Design review of a minibinder against a DM13 domain-containing protein

The target is a DM13 domain-containing protein from Alphaproteobacteria: MPTRRSFLTAAAGLAAAIPFASFAQSVKSGTFVGASGHTSSGGVALSGDTVSLLDDFRLDRAPDPKVAPGRDGYDPATLMGPRASRRGASSYALPAGIDAADYNEVWIWCEEFNVPLAVAKLS

The starting design is a helical minibinder of 92 residues: SNEQMAEADETVEEIKDSINMAKIFVNKGEKLGDKKAEKKAKKIKKIIKKLEKLVKKFEKSDSDKEKLEIVKELEEVSEDLKKEVKELIGLL

The site is made mostly of target loops, which carry the charged Arg61, Arg83 and Glu112 alongside Ala62, Pro63 and Phe113. Strands contribute Cys110, Val115 and Leu117. All structures and binding outcomes described here are computed, not measured.

On the binder's first helix, Glu14 forms a salt bridge with target Arg83, and Asp17 forms one with Arg61. Binder Ser18 hydrogen-bonds to Glu112, Met21 sits among Pro63, Cys110, Phe113 and Leu117, and Phe25 rests on Val115. From the binder's third helix, Lys82, Val85 and Lys86 gather around target Phe113, while Ile89 meets Val115. This design is the initial running best.

Introduced together into this binder, glutamate 14 to serine and aspartate 17 to alanine are a large setback for predicted binding. Ala17 still lies against target Arg61, Ala62 and Pro63, but Ser14 has no lasting contact, and the salt bridges to both arginines disappear. New contacts from binder Lys16, Asn20 and Ile24 do not make up the difference. Lost charge pairing is a likely cause, though the two changes cannot be weighed separately. Neither is kept.

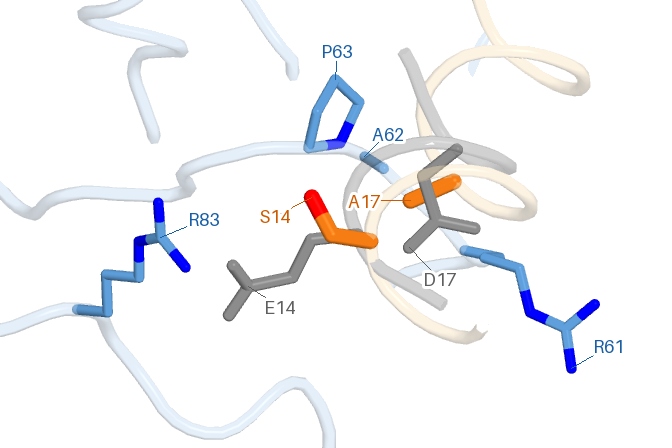
Glutamate 14 to serine and aspartate 17 to alanine, with old side chains in gray, new ones in orange, and target Arg61, Ala62, Pro63 and Arg83 in blue. Here and below, any dashes link polar atoms that lie close in one sampled model; a bond that most other predictions lack is treated as absent in the text.

Here's the takeaway for lysine 82 to arginine: predicted binding improves. The lysine leans on target Glu112 and Phe113, and the arginine keeps those contacts while adding a salt bridge to Glu112. Its longer reach and broad charged end probably make that pairing easier in this pose. The change enters the running best.

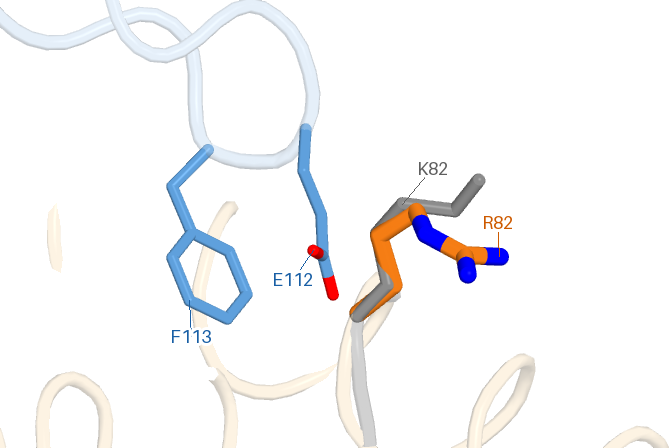
Lysine 82 to arginine, beside target Glu112 and Phe113.

With aspartate 17 to serine, the modelled hold of the binder on the target loosens sharply. The aspartate fits against the target loop from Arg61 to Pro63 and pairs with the arginine, whereas the serine variant cannot be placed reliably. Since this change comes alone, it suggests that a small neutral hydroxyl cannot stand in for the carboxylate. Asp17 stays.

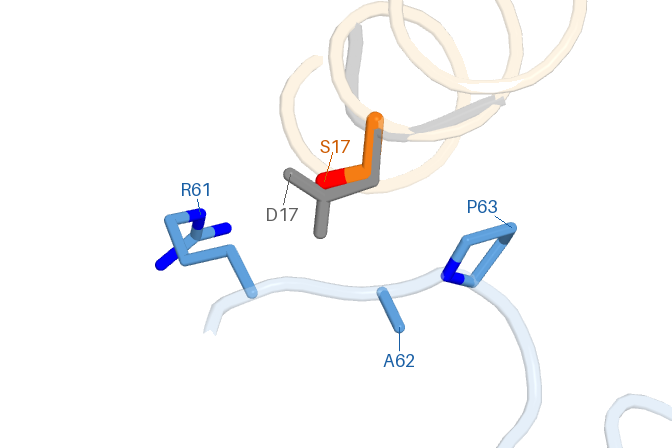
Aspartate 17 to serine, overlaid on the earlier pose near target Arg61, Ala62 and Pro63.

Here's what aspartate 17 to serine plus methionine 21 to leucine does to this binder: it greatly lowers predicted affinity. The pair removes the charge facing target Arg61 and reshapes the side chain lying on Pro63, Phe113 and Leu117. No dependable pose emerges. The serine is very damaging by itself, so this step says little about leucine, and both are dropped.

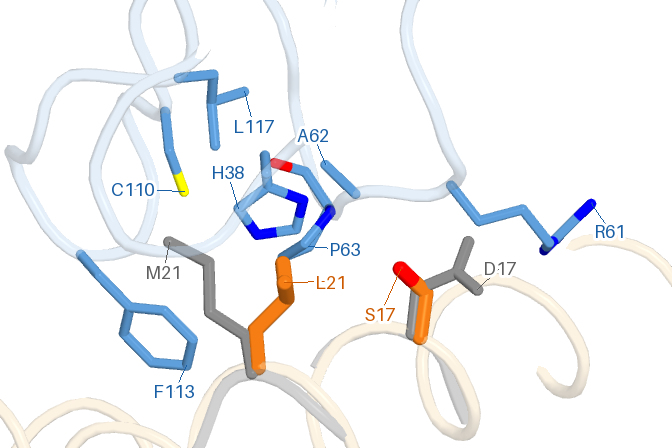
Aspartate 17 to serine and methionine 21 to leucine, overlaid on the earlier pose near target Arg61, Pro63, Phe113 and Leu117.

Made together, aspartate 17 to serine and alanine 22 to serine are a major setback for computed binding. Binder Ala22 only grazes target Phe113 beforehand, and the variant's position on the target is uncertain. A hydroxyl at 22 evidently does not rescue the loss of Asp17, and the running best stands.

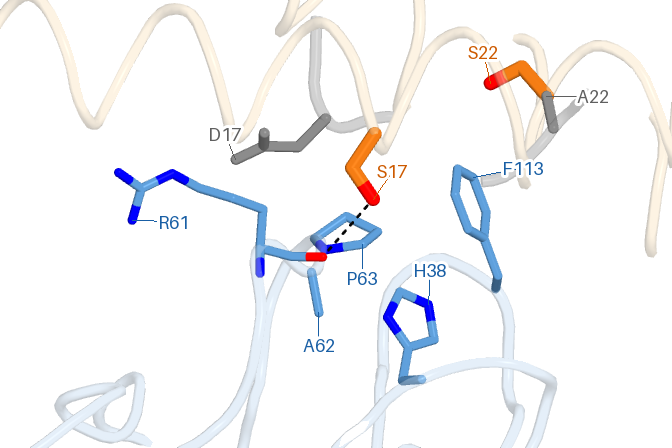
Aspartate 17 to serine and alanine 22 to serine, with target His38, Arg61, Pro63 and Phe113.

The takeaway for serine 18 to asparagine with methionine 21 to tyrosine is that predicted binding deteriorates badly. Both original residues touch target Phe113, and the serine also hydrogen-bonds to Glu112. Larger replacements may crowd the middle of the interface, but there is no trustworthy pose to confirm this or to single out either change. Neither carries forward.

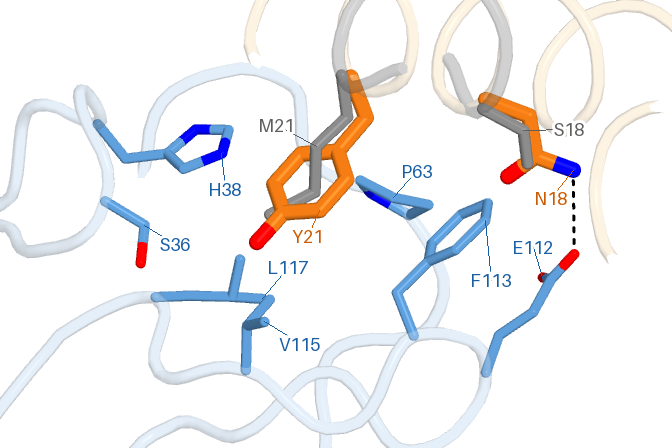
Serine 18 to asparagine and methionine 21 to tyrosine, with target Pro63, Glu112, Phe113 and Leu117.

With glutamate 13 to tyrosine and glutamate 14 to isoleucine, the binder's expected hold becomes far looser. In the running best, Glu13 brushes target Arg61 and Glu14 pairs with Arg83. The new contacts cannot be read with confidence, but removing two acids beside these arginines plausibly weakens the attraction between the surfaces. The pair is set aside.

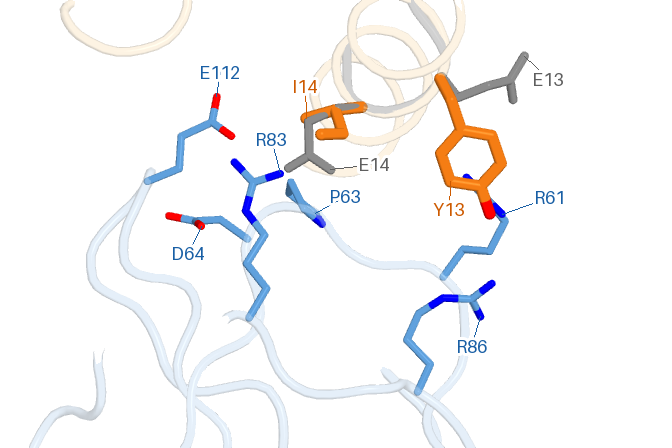
Glutamate 13 to tyrosine and glutamate 14 to isoleucine, overlaid on the earlier pose near target Arg61, Arg83 and Arg86.

Here's what glutamate 14 to aspartate and aspartate 17 to leucine do: they lower computed affinity by a wide margin. Asp14 preserves the salt bridge to target Arg83. Leu17 still covers Arg61, Ala62 and Pro63 but cannot pair with the arginine, and binder Lys86 leaves Phe113. The missing charge at 17 is the likelier culprit, which would mean that filling the space is not enough. The running best is unchanged.

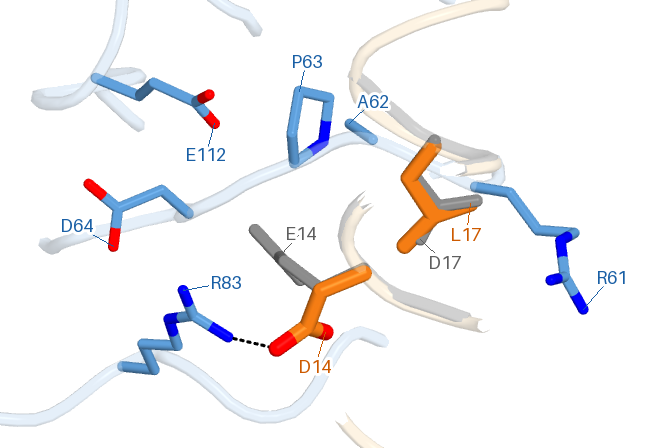
Glutamate 14 to aspartate and aspartate 17 to leucine, with target Arg61, Ala62, Pro63 and Arg83.

Introduced into this binder, phenylalanine 25 to asparagine is a setback for predicted binding. The ring's nonpolar contact with target Val115 gives way to a hydrogen bond with the backbone of Phe113, and the binder shifts. Its Glu10 now pairs with Arg61 and its Ile24 reaches Val115, but the links from Glu14 to Arg83 and from Ser18 to Glu112 break. The rearrangement appears to cost more than it returns, so Phe25 stays.

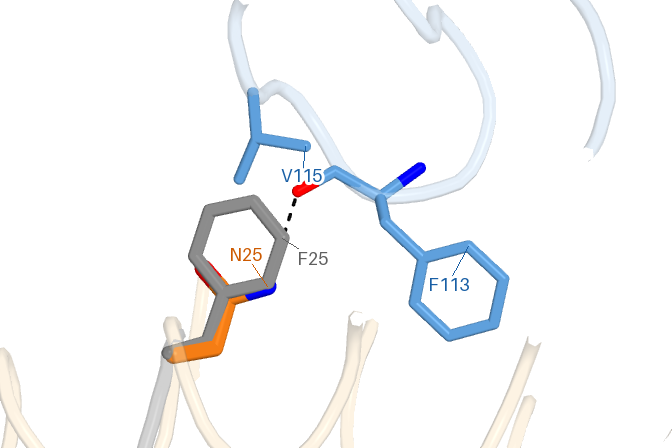
Phenylalanine 25 to asparagine near target Phe113 and Val115, with the old binder overlaid on the new pose.

Here's the takeaway for methionine 21 to leucine: modelled binding holds roughly steady. Leucine keeps contact with target Pro63 and Phe113 but gives up Leu117, while binder Ile24 picks up Gly37 and Phe25 picks up Ser36. A similarly sized nonpolar residue seems acceptable here, which points to the serine as the problem when this leucine accompanies Ser17. With no clear gain, Met21 remains.

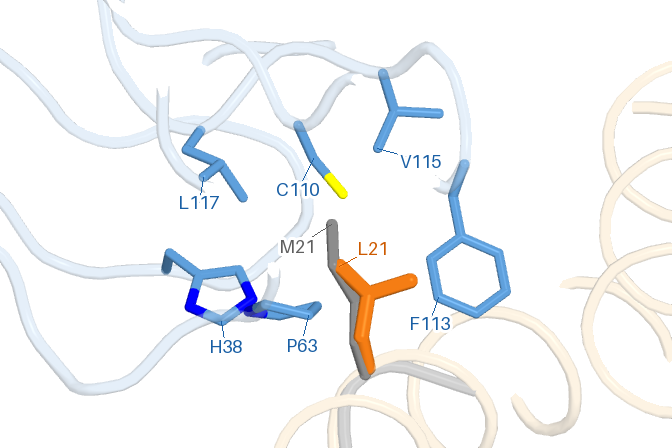
Methionine 21 to leucine near target Pro63, Phe113 and Leu117, with the old binder overlaid on the new pose.

With aspartate 17 to methionine and isoleucine 89 to phenylalanine, the predicted hold loosens severely. One change removes the acid paired with target Arg61, and the other enlarges a side chain resting on Val115. The variant has no well-defined placement. The result fits the other losses of Asp17 and leaves the effect of Phe89 unknown. Both are discarded.

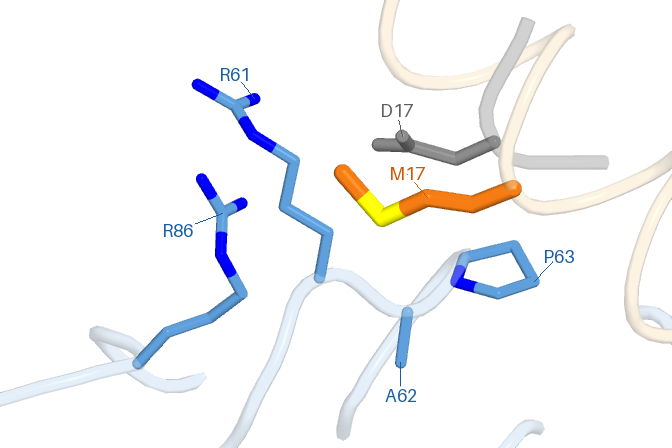
Aspartate 17 to methionine, with target Arg61, Ala62, Pro63 and Arg86.

Here's what isoleucine 89 to lysine does to this binder: it lowers expected affinity. Lysine still touches target Val115 and adds a hydrogen bond to the backbone of Phe113. On the binder's first helix, however, Ser18 loses Glu112 and Phe113, and Asp17 loses Pro63. Binder Glu13 gains a backbone hydrogen bond with Arg61, while Lys16 brings a like charge close to it. These distant adjustments may outweigh the local gain, and Ile89 is retained.

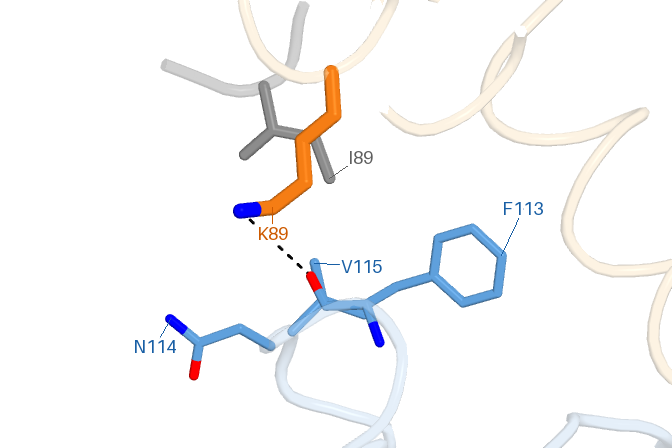
Isoleucine 89 to lysine, with target Phe113, Asn114 and Val115.

Introduced together, glutamate 13 to tryptophan and arginine 82 to alanine are a large setback for modelled binding. Alanine cannot reproduce the arginine's salt bridge to target Glu112 and offers Phe113 much less surface, while tryptophan replaces an acid near Arg61 with a bulky ring. Either could hurt, and the pose is too uncertain to tell. Neither is adopted.

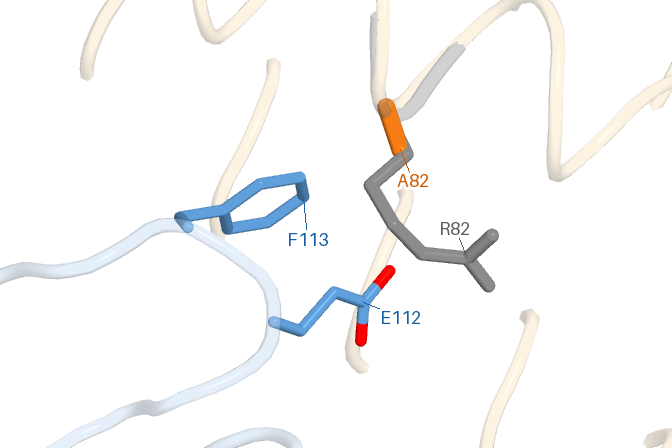
Arginine 82 to alanine, overlaid on the earlier pose beside target Glu112 and Phe113.

For serine 18 to phenylalanine with arginine 82 to tyrosine, the takeaway is that computed binding deteriorates steeply. Both original side chains make polar bonds to target Glu112 and lie against Phe113. Two aromatic rings may overfill that space while depriving the glutamate of its charged partner, though no reliable structure shows it. The running best stays as it is.

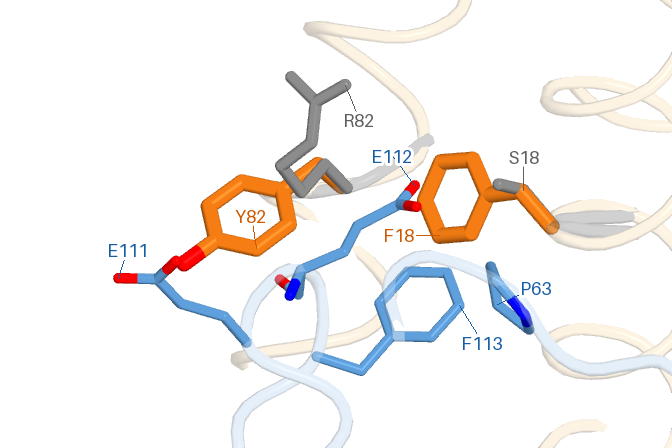
Serine 18 to phenylalanine and arginine 82 to tyrosine, overlaid on the earlier pose near target Pro63, Glu112 and Phe113.

With glutamate 14 to aspartate and serine 18 to threonine, the predicted hold of the binder on the target tightens greatly. The shorter acid keeps its salt bridge to target Arg83. Thr18 gives up the serine's hydrogen bond to Glu112 and only skims Pro63 and Phe113. Binder Glu13 gains a backbone hydrogen bond with Arg61, and Lys16 settles against that arginine despite their like charges. Binder Met21 loses Leu117, and Arg82 sits less snugly on Glu112 while still pairing with it.

These contacts do not readily explain so large a gain. The first helix may seat better against the target, but neither change is tested alone, so the credit belongs to the pair. Both enter the running best.

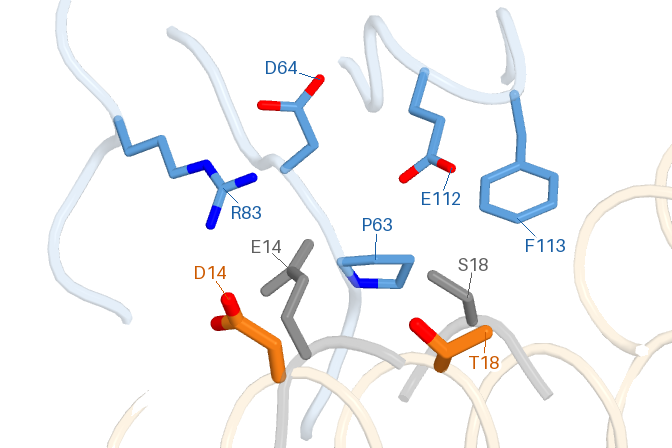
Glutamate 14 to aspartate and serine 18 to threonine, with target Pro63, Arg83, Glu112 and Phe113.

Here's what phenylalanine 25 to tyrosine does: it leaves predicted affinity about the same. Either ring rests on target Val115, so the extra hydroxyl seems to be tolerated. A salt bridge appears between binder Asp17 and target Arg86 without evident benefit, and Phe25 is kept.

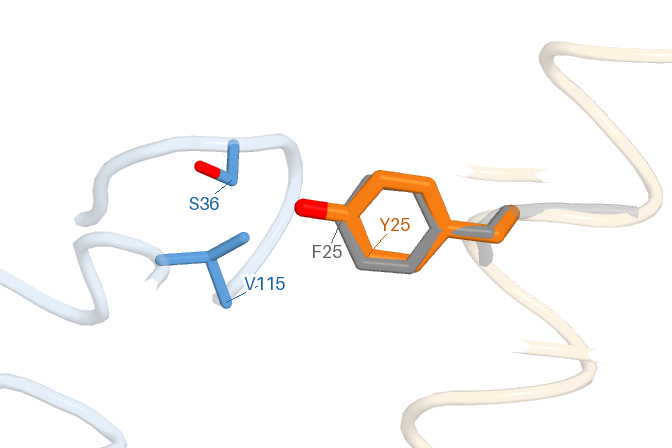
Phenylalanine 25 to tyrosine, with target Ser36 and Val115.

Introduced into the running best, arginine 82 to lysine is an essentially neutral change for computed binding. The restored lysine touches target Glu112 and Phe113 and now forms the salt bridge to Glu112 that it lacks in the starting design. This suggests that making the pairing matters more than which basic residue supplies it. Arg82 stays.

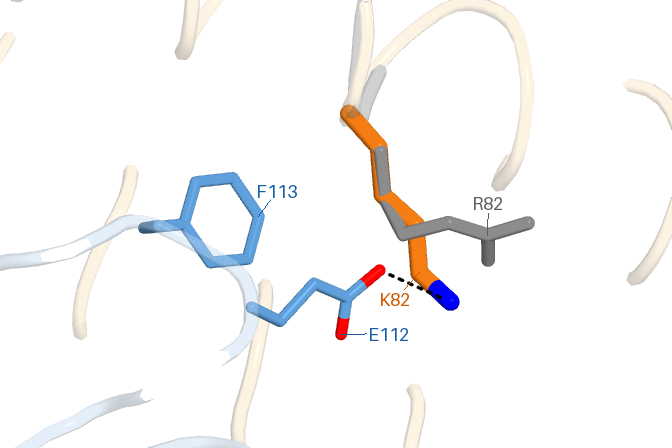
Arginine 82 to lysine, beside target Glu112 and Phe113.

Here's the takeaway for glutamate 13 to methionine: predicted binding deteriorates. In the running best, Glu13 has both a salt bridge and a backbone hydrogen bond with target Arg61. Methionine hardly reaches that arginine, and binder Asp17 also loses its close fit against it. Although binder Lys16 no longer holds its positive charge so near Arg61, the lost attraction seems to count for more. Glu13 is retained.

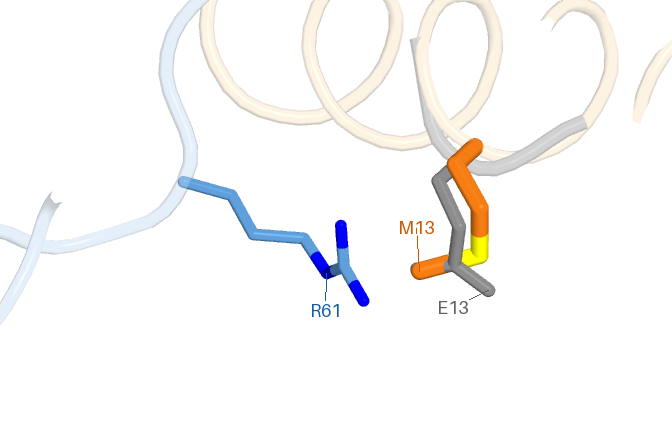
Glutamate 13 to methionine, beside target Arg61.

The best design overall carries glutamate 14 to aspartate, serine 18 to threonine and lysine 82 to arginine. It is predicted to bind far better than the start, and its interface is modelled with confidence.

Its sequence is: SNEQMAEADETVEDIKDTINMAKIFVNKGEKLGDKKAEKKAKKIKKIIKKLEKLVKKFEKSDSDKEKLEIVKELEEVSEDLRKEVKELIGLL

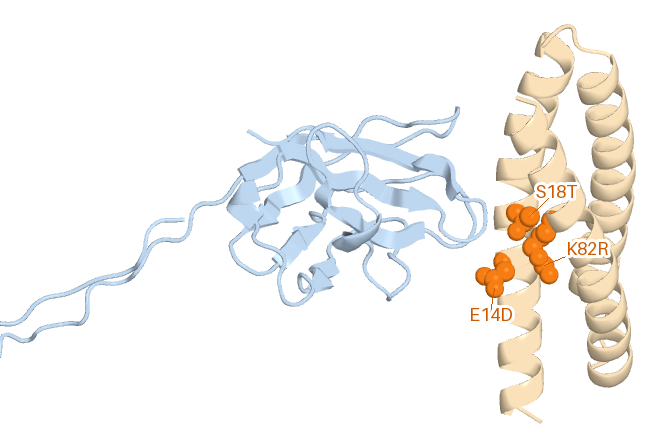
The whole final complex, with the target in pale blue, the binder in pale orange, and side chains that differ from the start as orange spheres.

The predictions favor a binder that presents acids to the target's arginines: Glu13 and Asp17 toward Arg61, and Asp14 toward Arg83. The evidence is strongest at position 17, where serine alone is very costly and every combination lacking the aspartate also fares far worse. Either acid at 14 can reach Arg83, and the best result comes from aspartate there together with threonine at 18. On the third helix, the predictions favor a basic residue at 82 that pairs with target Glu112, with arginine and lysine about equal in the final setting.

Beside these charge pairs, the favored surface is nonpolar. Binder Met21 lies among target His38, Pro63, Cys110, Phe113 and Val115 in the final model, and leucine is comparable where tested. Phenylalanine or tyrosine at 25 covers Val115, while Val85, Ile89 and the side chain of Lys86 enclose Phe113.

The predictions argue against neutralizing the acids and against putting polar residues at 25 or 89, where asparagine and lysine respectively gain a backbone hydrogen bond yet lose ground overall. They also lean toward a small side chain at 18, although the larger residues there are tested only alongside other changes.